# Design review: a minibinder for a Burkholderiales DUF1643 protein

Target, a DUF1643 domain-containing protein from Burkholderiales: MNVMHAQSTMVRSANVSPCGQYLWSFSRTWDGRPRLLVVMFNPPTADHATDDPTILQLCAIASHNGFGGIVVVHGIPLCSRYLGDAIEMTRHAITGRKKDARMLQQNLEVIAAEVRRSGAVLIAWGALARKCPEWFEQVLDTIRSSLPDCATLYCVEKTATGYPMHPMAKGIKSVPKTAALQVW

Starting design, an 89-residue minibinder: MSKKERLRAALDALTEEQKEALYYFGGNQGIEDYFDGLFESDDLDAAIAEFRRFAEEAAARRADFSPEERRFFSEIFRQRAEEWLLDVR

This is the structural model for those sequences.
């Protein structure tokens, strides 16, 4: 099989709520090797037809580590470039706003289902998780409880304060496209 | 100068183009991890120098942004930086 031919046939998908406010998952598949499940913080937009720098970095890291695709889910499914919107969703769910609680619960069910069918899970939501720590503890508990016996939970690195580093982090700790996955 | 004053000076030295590019490449999550590394660094001078090099590289690789996108990206970066600086002691 010609490597150039295989790389030209990328399949893209996204699972967006009917209202357009929530991105449940999206994927990129470039060959027949297994896909890496990636868990991030929240999507900035519902439009994942375009490959932004984060998606390109994830694809490169996954390919370097032997995967033929990625599936991306988020701890918070709300599409927003405003950090406050995502954080407030987790707070409003606690204080009884029924829609936010329902959407976060549905998102955990999506995460659990994706984890159950994965041999490898990469967490990479970054230090922002400190702003909703109880929620990301619940996300991590959902991942751990759903993880098959044969599967491994990875990160690329830990941030200076001990969080699973975002793939586009720069500065003192740099995440290269050739980063090896480390067991979390 | 205090650690906070040195960090503010490094952020204030960024051009608008650099702020836009940093947001584009890192998003909220990547920017937070940049700041996490700067805050916890044992060698602040080296950390600031590395951050400046990254900001220059990001700006050199910029995407073609509309005027509205530029304003939006730099405003979000500014808000994130100010919020972060309030937490530094």
């Amino acid at each position: 099989m010609n490597v150039m031919h295989a790389q030209s046939t990328m399949v893209r998908s996204a699972n967006v709520s009917p209202c357009g406010q929530y991105l449940w998952s999206f994927s990129r598949t470039w060959d027949g090797r297994p896909r890496l499940l990636v868990v991030m913080f929240n999507p900035p937009t519902a439009d994942h037809a375009t490959d932004d720098p984060t998606i390109l970095q994830l694809c490169a890291i996954a390919s370097h580590n032997g995967f033929g695709g990625i599936v991306v889910v988020h701890g918070i499914p709300l599409c927003s470039r405003y950090l406050g919107d995502a954080i407030e969703m987790t707070r409003h769910a606690i204080t009884g706003r029924k829609k936010d609680a329902r959407m976060l619960q549905q998102n955990l069910e999506v995460i659990a289902a994706e984890v159950r069918r994965s041999g490898a899970v990469l967490i990479a939501w970054g230090a922002l998780a400190r702003k909703c720590p109880e929620w990301f503890e619940q996300v991590l508990d959902t991942i751990r409880s759903s993880l098959p016996d044969c599967a491994t939970l990875y990160c690329v690195e830990k941030t200076a304060t001990g969080y699973p580093m975002h793939p586009m982090a720069k500065g003192i700790k740099s995440v290269p496209k050739t980063a090896a996955l480390q067991v979390w | 100068m205090s650690k906070k004053e040195r960090l503010r000076a490094a952020l204030d030295a960024l051009t608008e183009e650099q702020k836009e590019a940093l947001y584009y490449f890192g998003g909220n999550q990547g920017i937070e991890d940049y700041f996490d590394g700067l805050f916890e660094s044992d060698d602040l001078d080296a950390a600031i120098a590395e951050f400046r090099r990254f900001a220059e590289e990001a700006a050199a690789r910029r995407a073609d942004f509309s005027p509205e996108e530029r304003r939006f990206f730099s405003e979000i970066f500014r808000q994130r930086a100010e919020e972060w600086l309030l937490d530094v002691r």

The binder's helix 3 lies against target Phe41, Ala127, Leu128, Arg130 and the loop residues from Thr159 to Lys170. Helix 2 meets target Pro53 and Met168, while helix 5 reaches target Arg81, Tyr82, Leu83 and Lys131.

All structures and effects here come from computational prediction, not measurement. Each mutant is compared with the incumbent, the best design so far. Edited residues are the binder's, and the partners they touch are the target's.

## Gln29Glu/Tyr34Arg/Phe54Trp

Gln29 rests against target Phe41, Leu128 and His166 and hydrogen-bonds to the Asn42 backbone. Tyr34 lies on Ala169 and Lys170, and Phe54 has no stable partner. The predicted effect is strongly negative, with no reliable binding mode. Arg34 may be repelled by Lys170, though no edit is isolated.

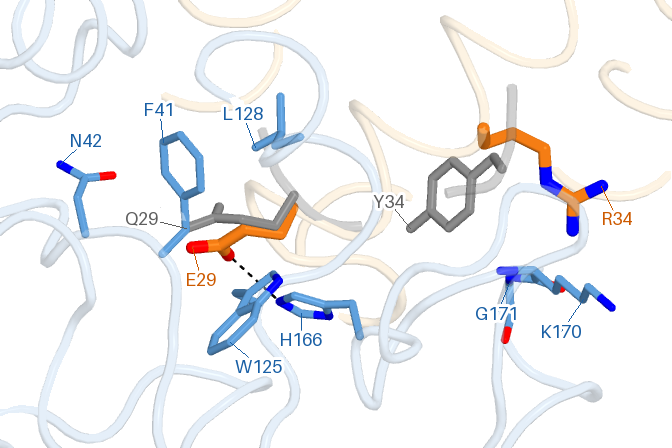
Gln29Glu and Tyr34Arg near target Phe41, His166 and Lys170, with old side chains gray, new ones orange and target residues blue. Only one of the repeated predictions is pictured each time, with dashes for its possible hydrogen bonds; a bond that most other predictions lack is treated as absent in the text.

## Phe39Glu/Phe54Trp/Asp87Glu

Neither phenylalanine contacts the target consistently, and Asp87 only grazes Lys131. Here the predicted effect is positive, and this mutant becomes the incumbent.

Trp54 lies against Lys170, Glu39 brushes Arg130, and Glu87 takes over the Lys131 salt bridge from binder Glu83. Binder Asp36 gains a bridge to Arg130, while Gln29 loses its Asn42 bond. A larger ring and better charge pairing may both contribute.

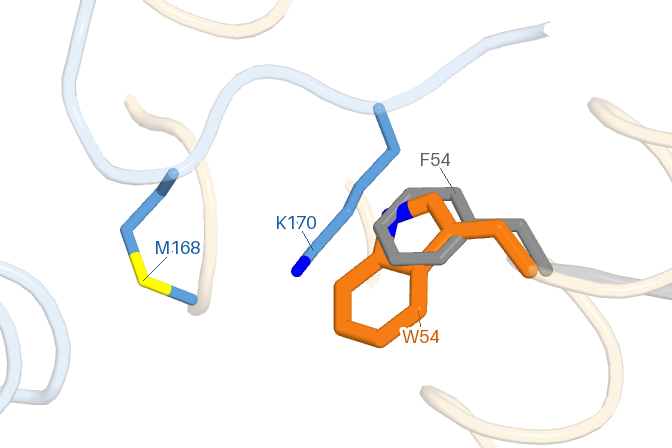
Phe54Trp with target Met168 and Lys170.

## Phe25Ile/Asp33Ser/Glu39Gln

Phe25 covers target Pro53 and Met168, Asp33 hydrogen-bonds to the backbone of Ala127 and His166, and Glu39 skims Arg130. The predicted effect is sharply negative, leaving the binder's placement uncertain. Losing either the aromatic ring or the Asp33 bonds could explain it.

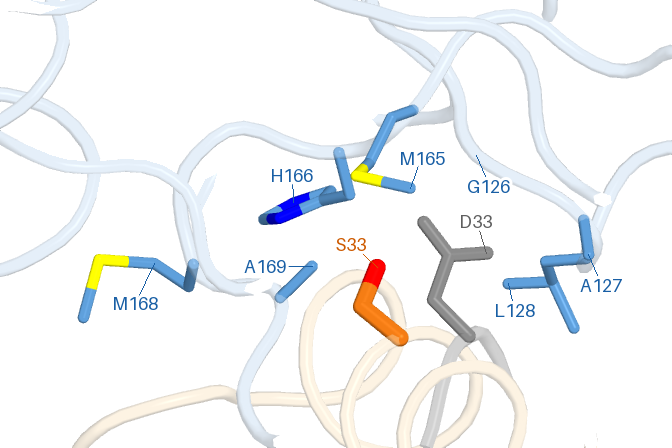
Asp33Ser among target Ala127, His166 and Ala169.

## Asp36Glu

Asp36 pairs with target Arg130, touches Ala127 and hydrogen-bonds to Ala160 and Thr161. Lengthening it has a positive predicted effect, and the edit is kept.

Glu36 retains those hydrogen bonds and adds one to Thr159, while the Arg130 salt bridge passes to binder Glu39. The extra methylene probably lets the carboxylate engage the threonine loop more fully.

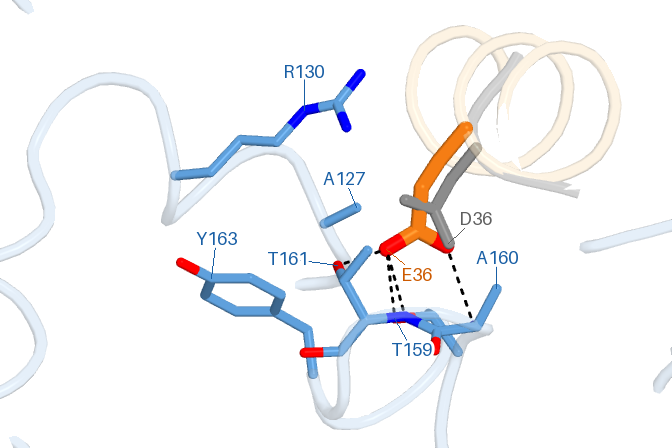
Asp36Glu with target Arg130, Thr159, Ala160 and Thr161.

## Asp33Asn

Asp33 bonds to the target backbone at Ala127 and His166 and touches Ala169. For its amide counterpart, the predicted effect is strongly negative, and no dependable complex emerges. Asparagine is similar in size but swaps a charged oxygen for a hydrogen-bond donor, suggesting that this spot needs a carboxylate to accept backbone NH bonds.

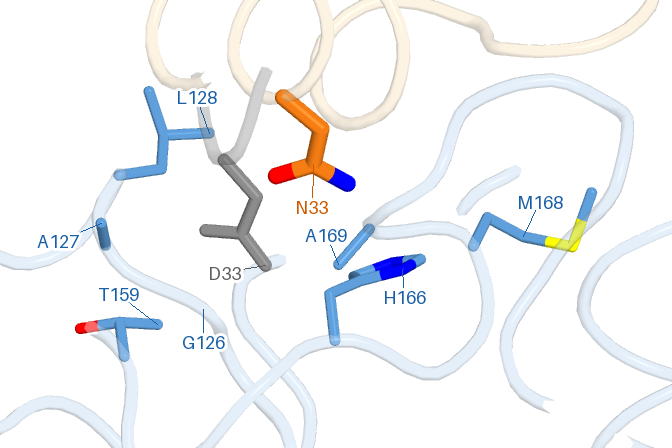
Asp33Asn with target Gly126, Ala127 and His166.

## Tyr23Arg/Gln29Trp/Asp33Lys

Tyr23 leans on target Arg81, Gln29 sits among Phe41, Leu128 and His166, and Asp33 links Ala127 and His166. Together the edits have a large negative predicted effect, with no trustworthy docking. Losing Asp33 may suffice, but Trp29 could also crowd its niche, and Arg23 could repel Arg81.

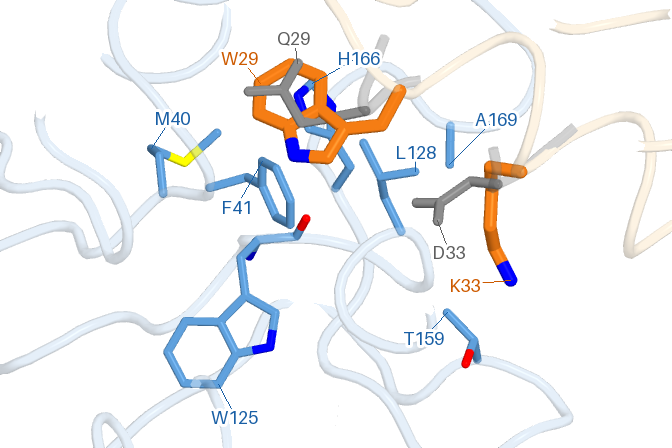
Gln29Trp and Asp33Lys near target Phe41, Leu128 and His166.

## Glu32Arg/Asp33Glu/Phe72Leu

Glu32 lies on target Ala127 and Leu128 and pairs with Arg130. Asp33 holds its backbone bonds, and Phe72 rests on Arg81 and Tyr82. The prediction is heavily negative and the pose unresolved. Arg32 would replace attraction with repulsion, and Glu33 may be too long despite keeping the charge.

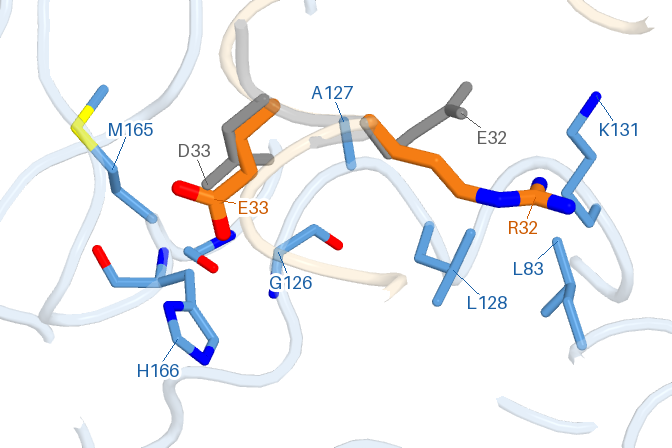
Glu32Arg and Asp33Glu, overlaid on the incumbent's pose, near target Ala127, Lys131 and His166.

## Glu32Met/Glu39Tyr/Glu50Trp

Glu32 and Glu39 both form salt bridges with target Arg130, while Glu50 touches Gly171 and Ile172. The predicted effect is severely negative, without a credible placement. Depriving Arg130 of both acidic partners is a plausible cause, though bulky Trp50 may contribute.

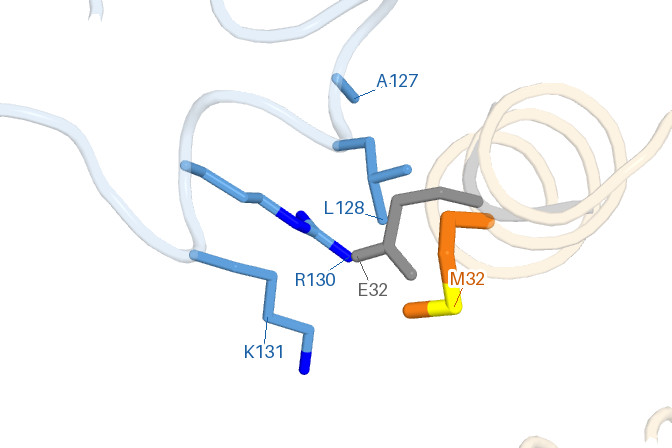
Glu32Met, overlaid on the incumbent's pose, near target Leu128 and Arg130.

## Glu39Gln/Trp84Leu/Glu87Ser

Glu39 pairs with target Arg130, which Trp84 grazes, and Glu87 pairs with Lys131. This combination has a negative predicted effect, though the complex persists.

Gln39 still hydrogen-bonds to Arg130, but Leu84 and Ser87 have no lasting partners, and binder Gln29 slips off Leu128. Weaker charge pairing probably accounts for part of the decline.

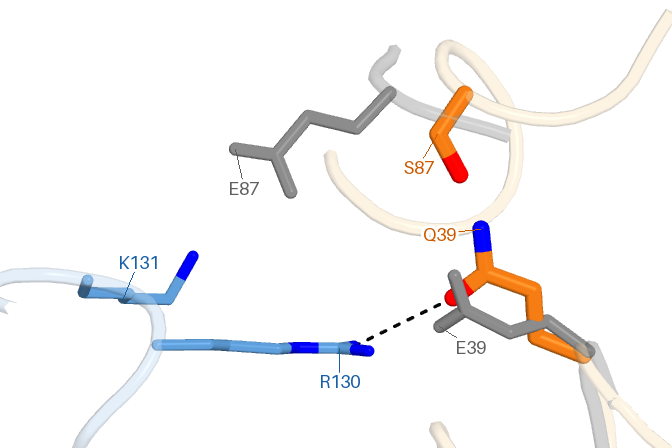
Glu39Gln and Glu87Ser with target Arg130 and Lys131.

## Tyr24Ile/Gln29Asn/Glu36Ser

Tyr24 lies on target Pro53, Gln29 meets Phe41, Leu128 and His166, and Glu36 bonds to Thr159, Ala160 and Thr161. The predicted effect is strongly negative, and the model finds no convincing fit. All three replacements are smaller and may fall short of their partners.

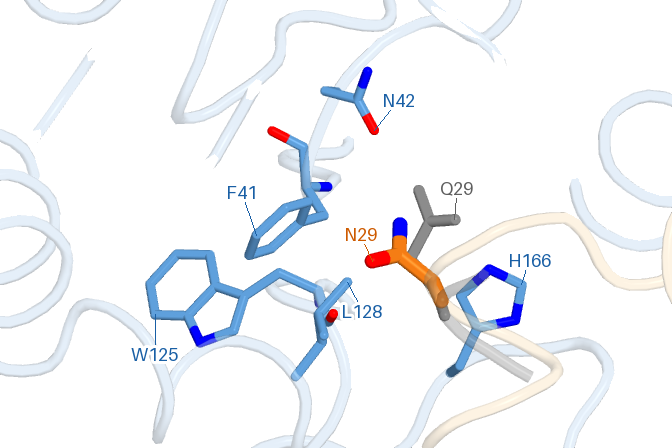
Gln29Asn with target Phe41, Leu128 and His166.

## Glu32Gln/Asp33Gly/Glu36Asp

These three acids engage target Arg130, the Ala127 and His166 backbone, and the threonine loop, respectively. Changing them gives a large negative predicted effect and no settled pose. Asp36 was compatible with docking earlier, so suspicion falls mainly on the two lost charges, particularly that of Asp33.

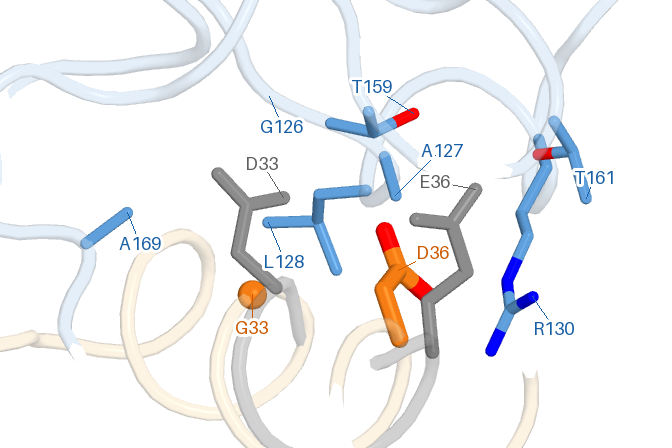
Asp33Gly and Glu36Asp, overlaid on the incumbent's pose, near target Ala127, Thr159 and Thr161.

## Gly30His/Glu36Phe/Ile76Gln

Gly30 just reaches target His166, Glu36 bonds to the threonine loop, and Ile76 contacts Arg81 and Tyr82. The predicted effect is steeply negative, with the binding mode in doubt. The Phe36 ring cannot replace the carboxylate's hydrogen bonds, and His30 may lack room.

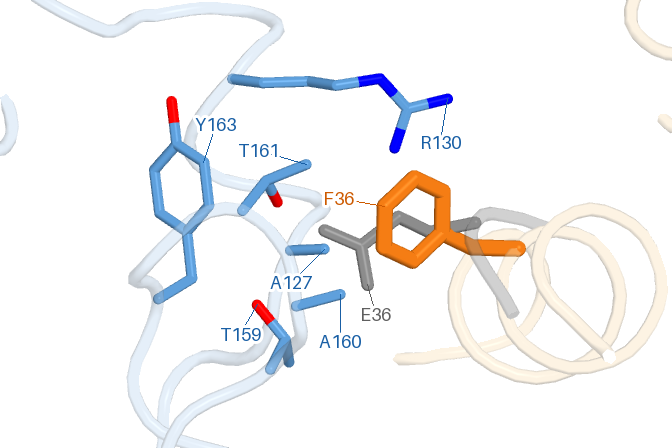
Glu36Phe with target Thr159, Ala160 and Thr161.

## Ile76Thr

Ile76 sits against target Arg81 and Tyr82. With threonine there, the predicted effect is positive, making this the incumbent. Thr76 has no consistent target contact, and binder Glu87 loses its Lys131 bridge, so the contacts do not explain the gain.

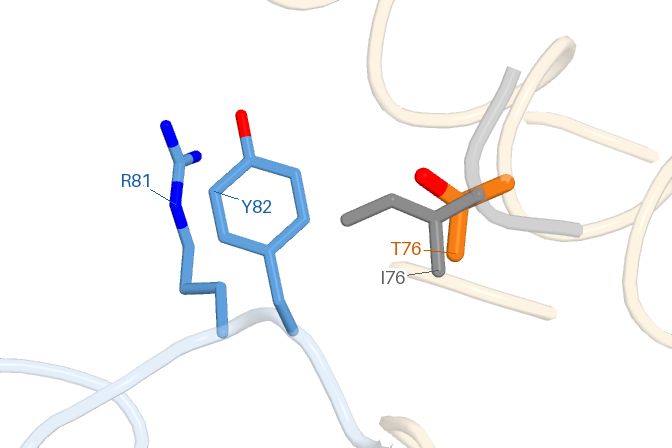
Ile76Thr with target Arg81 and Tyr82.

## Ala46Ile

Ala46 lightly brushes target Ile172. The predicted effect is neutral, and alanine stays. Ile46 does settle against Ile172, but this added hydrophobic contact apparently counts for little.

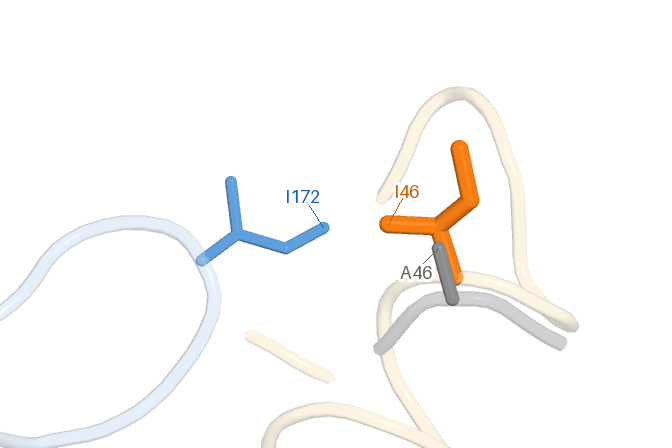
Ala46Ile with target Ile172.

## Arg8Ala

Arg8, in helix 1, has no regular target partner. Trimming it has a negligible predicted effect, and the incumbent stands. Ala8 likewise makes no steady contact, as expected away from the interface.

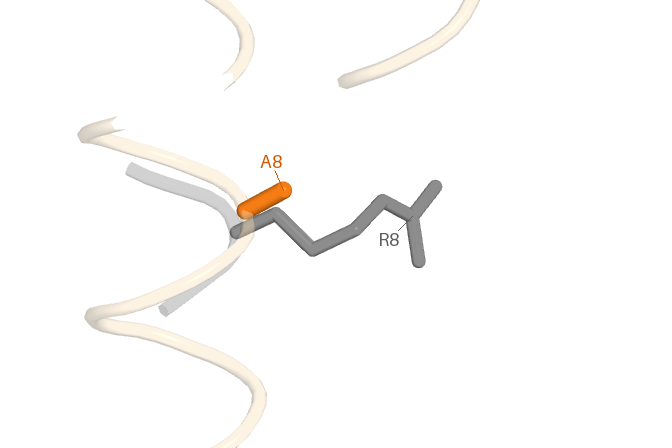
Arg8Ala, with no target residue close enough to draw.

## Phe72Tyr

Phe72 rests on target Arg81 and Tyr82. Adding a hydroxyl has a strongly negative predicted effect. Tyr72 keeps both contacts and even hydrogen-bonds to the Arg81 backbone, so the contacts offer no explanation. Possibly the hydroxyl is costly to bury.

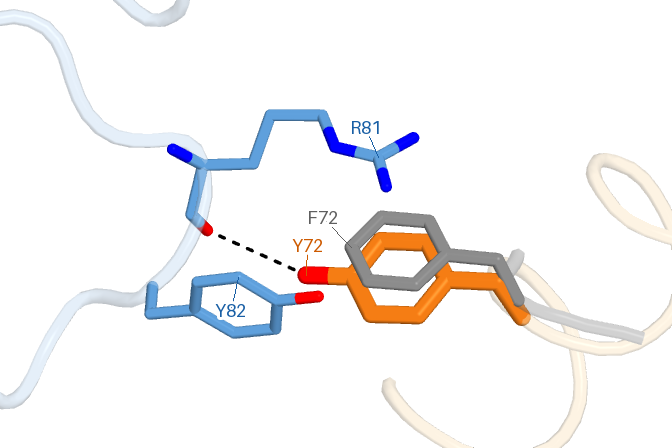
Phe72Tyr with target Arg81 and Tyr82.

## Gln29Glu/Gly37Tyr/Arg61Glu

In this incumbent, Gln29 touches target Phe41, Leu128 and His166 and bonds to the Phe41 and Asn42 backbone. Gly37 and Arg61 lack stable partners. The predicted effect is positive, and all three edits carry forward.

Glu29 keeps the packing without the hydrogen bonds, Glu61 reaches Ile172, and Tyr37 makes no steady contact. Binder Phe25 also gains Ile172 and Trp54 adds Gly171 and a Lys170 backbone bond, while Glu50 leaves that loop. A better fit along this lysine-bearing loop may be responsible, but no edit is isolated.

Since Glu29 and Trp54 are both tolerated here, Tyr34Arg becomes the likeliest cause of the first mutant's decline.

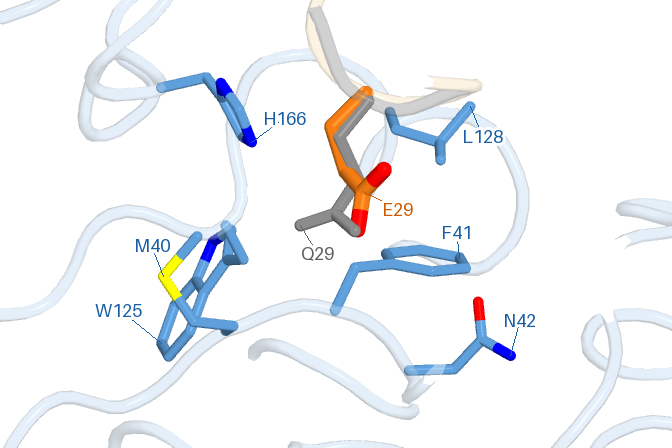
Gln29Glu with target Phe41, Asn42, Leu128 and His166.

## The resulting design

The best design overall carries Gln29Glu/Asp36Glu/Gly37Tyr/Phe39Glu/Phe54Trp/Arg61Glu/Ile76Thr/Asp87Glu. It is predicted to be far better than the start, with a confidently modelled interface in which Glu87 again pairs with target Lys131.

Its sequence: MSKKERLRAALDALTEEQKEALYYFGGNEGIEDYFEYLEESDDLDAAIAEFRRWAEEAAAERADFSPEERRFFSETFRQRAEEWLLEVR

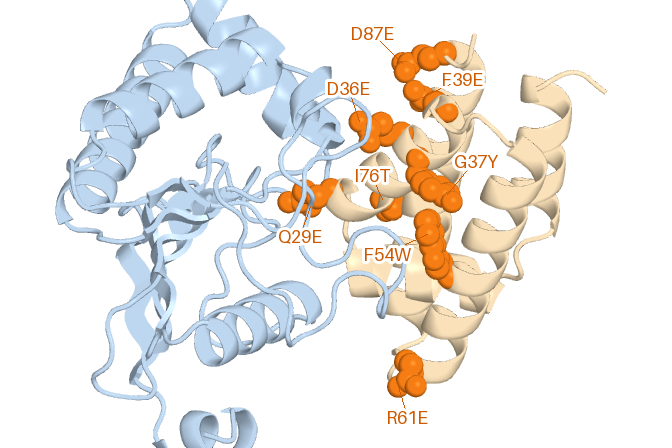
The whole final complex, with the target pale blue, the binder pale orange and side chains that differ from the start as orange spheres.

## What this target wants

The predictions favor an acidic helix 3. Binder position 33 needs aspartate against the target backbone at Ala127 and His166: every mutant replacing it loses its pose, including asparagine alone. Position 36 prefers glutamate, which reaches target Thr159, Ala160 and Thr161. Glutamates at binder 32 and 39 pair with target Arg130, and one at 87 pairs with Lys131. Position 29 accommodates glutamine or glutamate.

Aromatic residues flank these acids: binder Tyr24 and Phe25 on target Pro53, binder Tyr34 and Trp54 on target Lys170, and binder Phe72 on target Arg81 and Tyr82. Evidence for the first four comes only from combined edits. Threonine is favored over isoleucine at binder 76, while the edits at 8 and 46 matter little.

The predictions argue against neutralizing the interface acids, placing positive charge near the target's arginines and lysines, and using tyrosine at binder 72. An added contact does not by itself make a better design.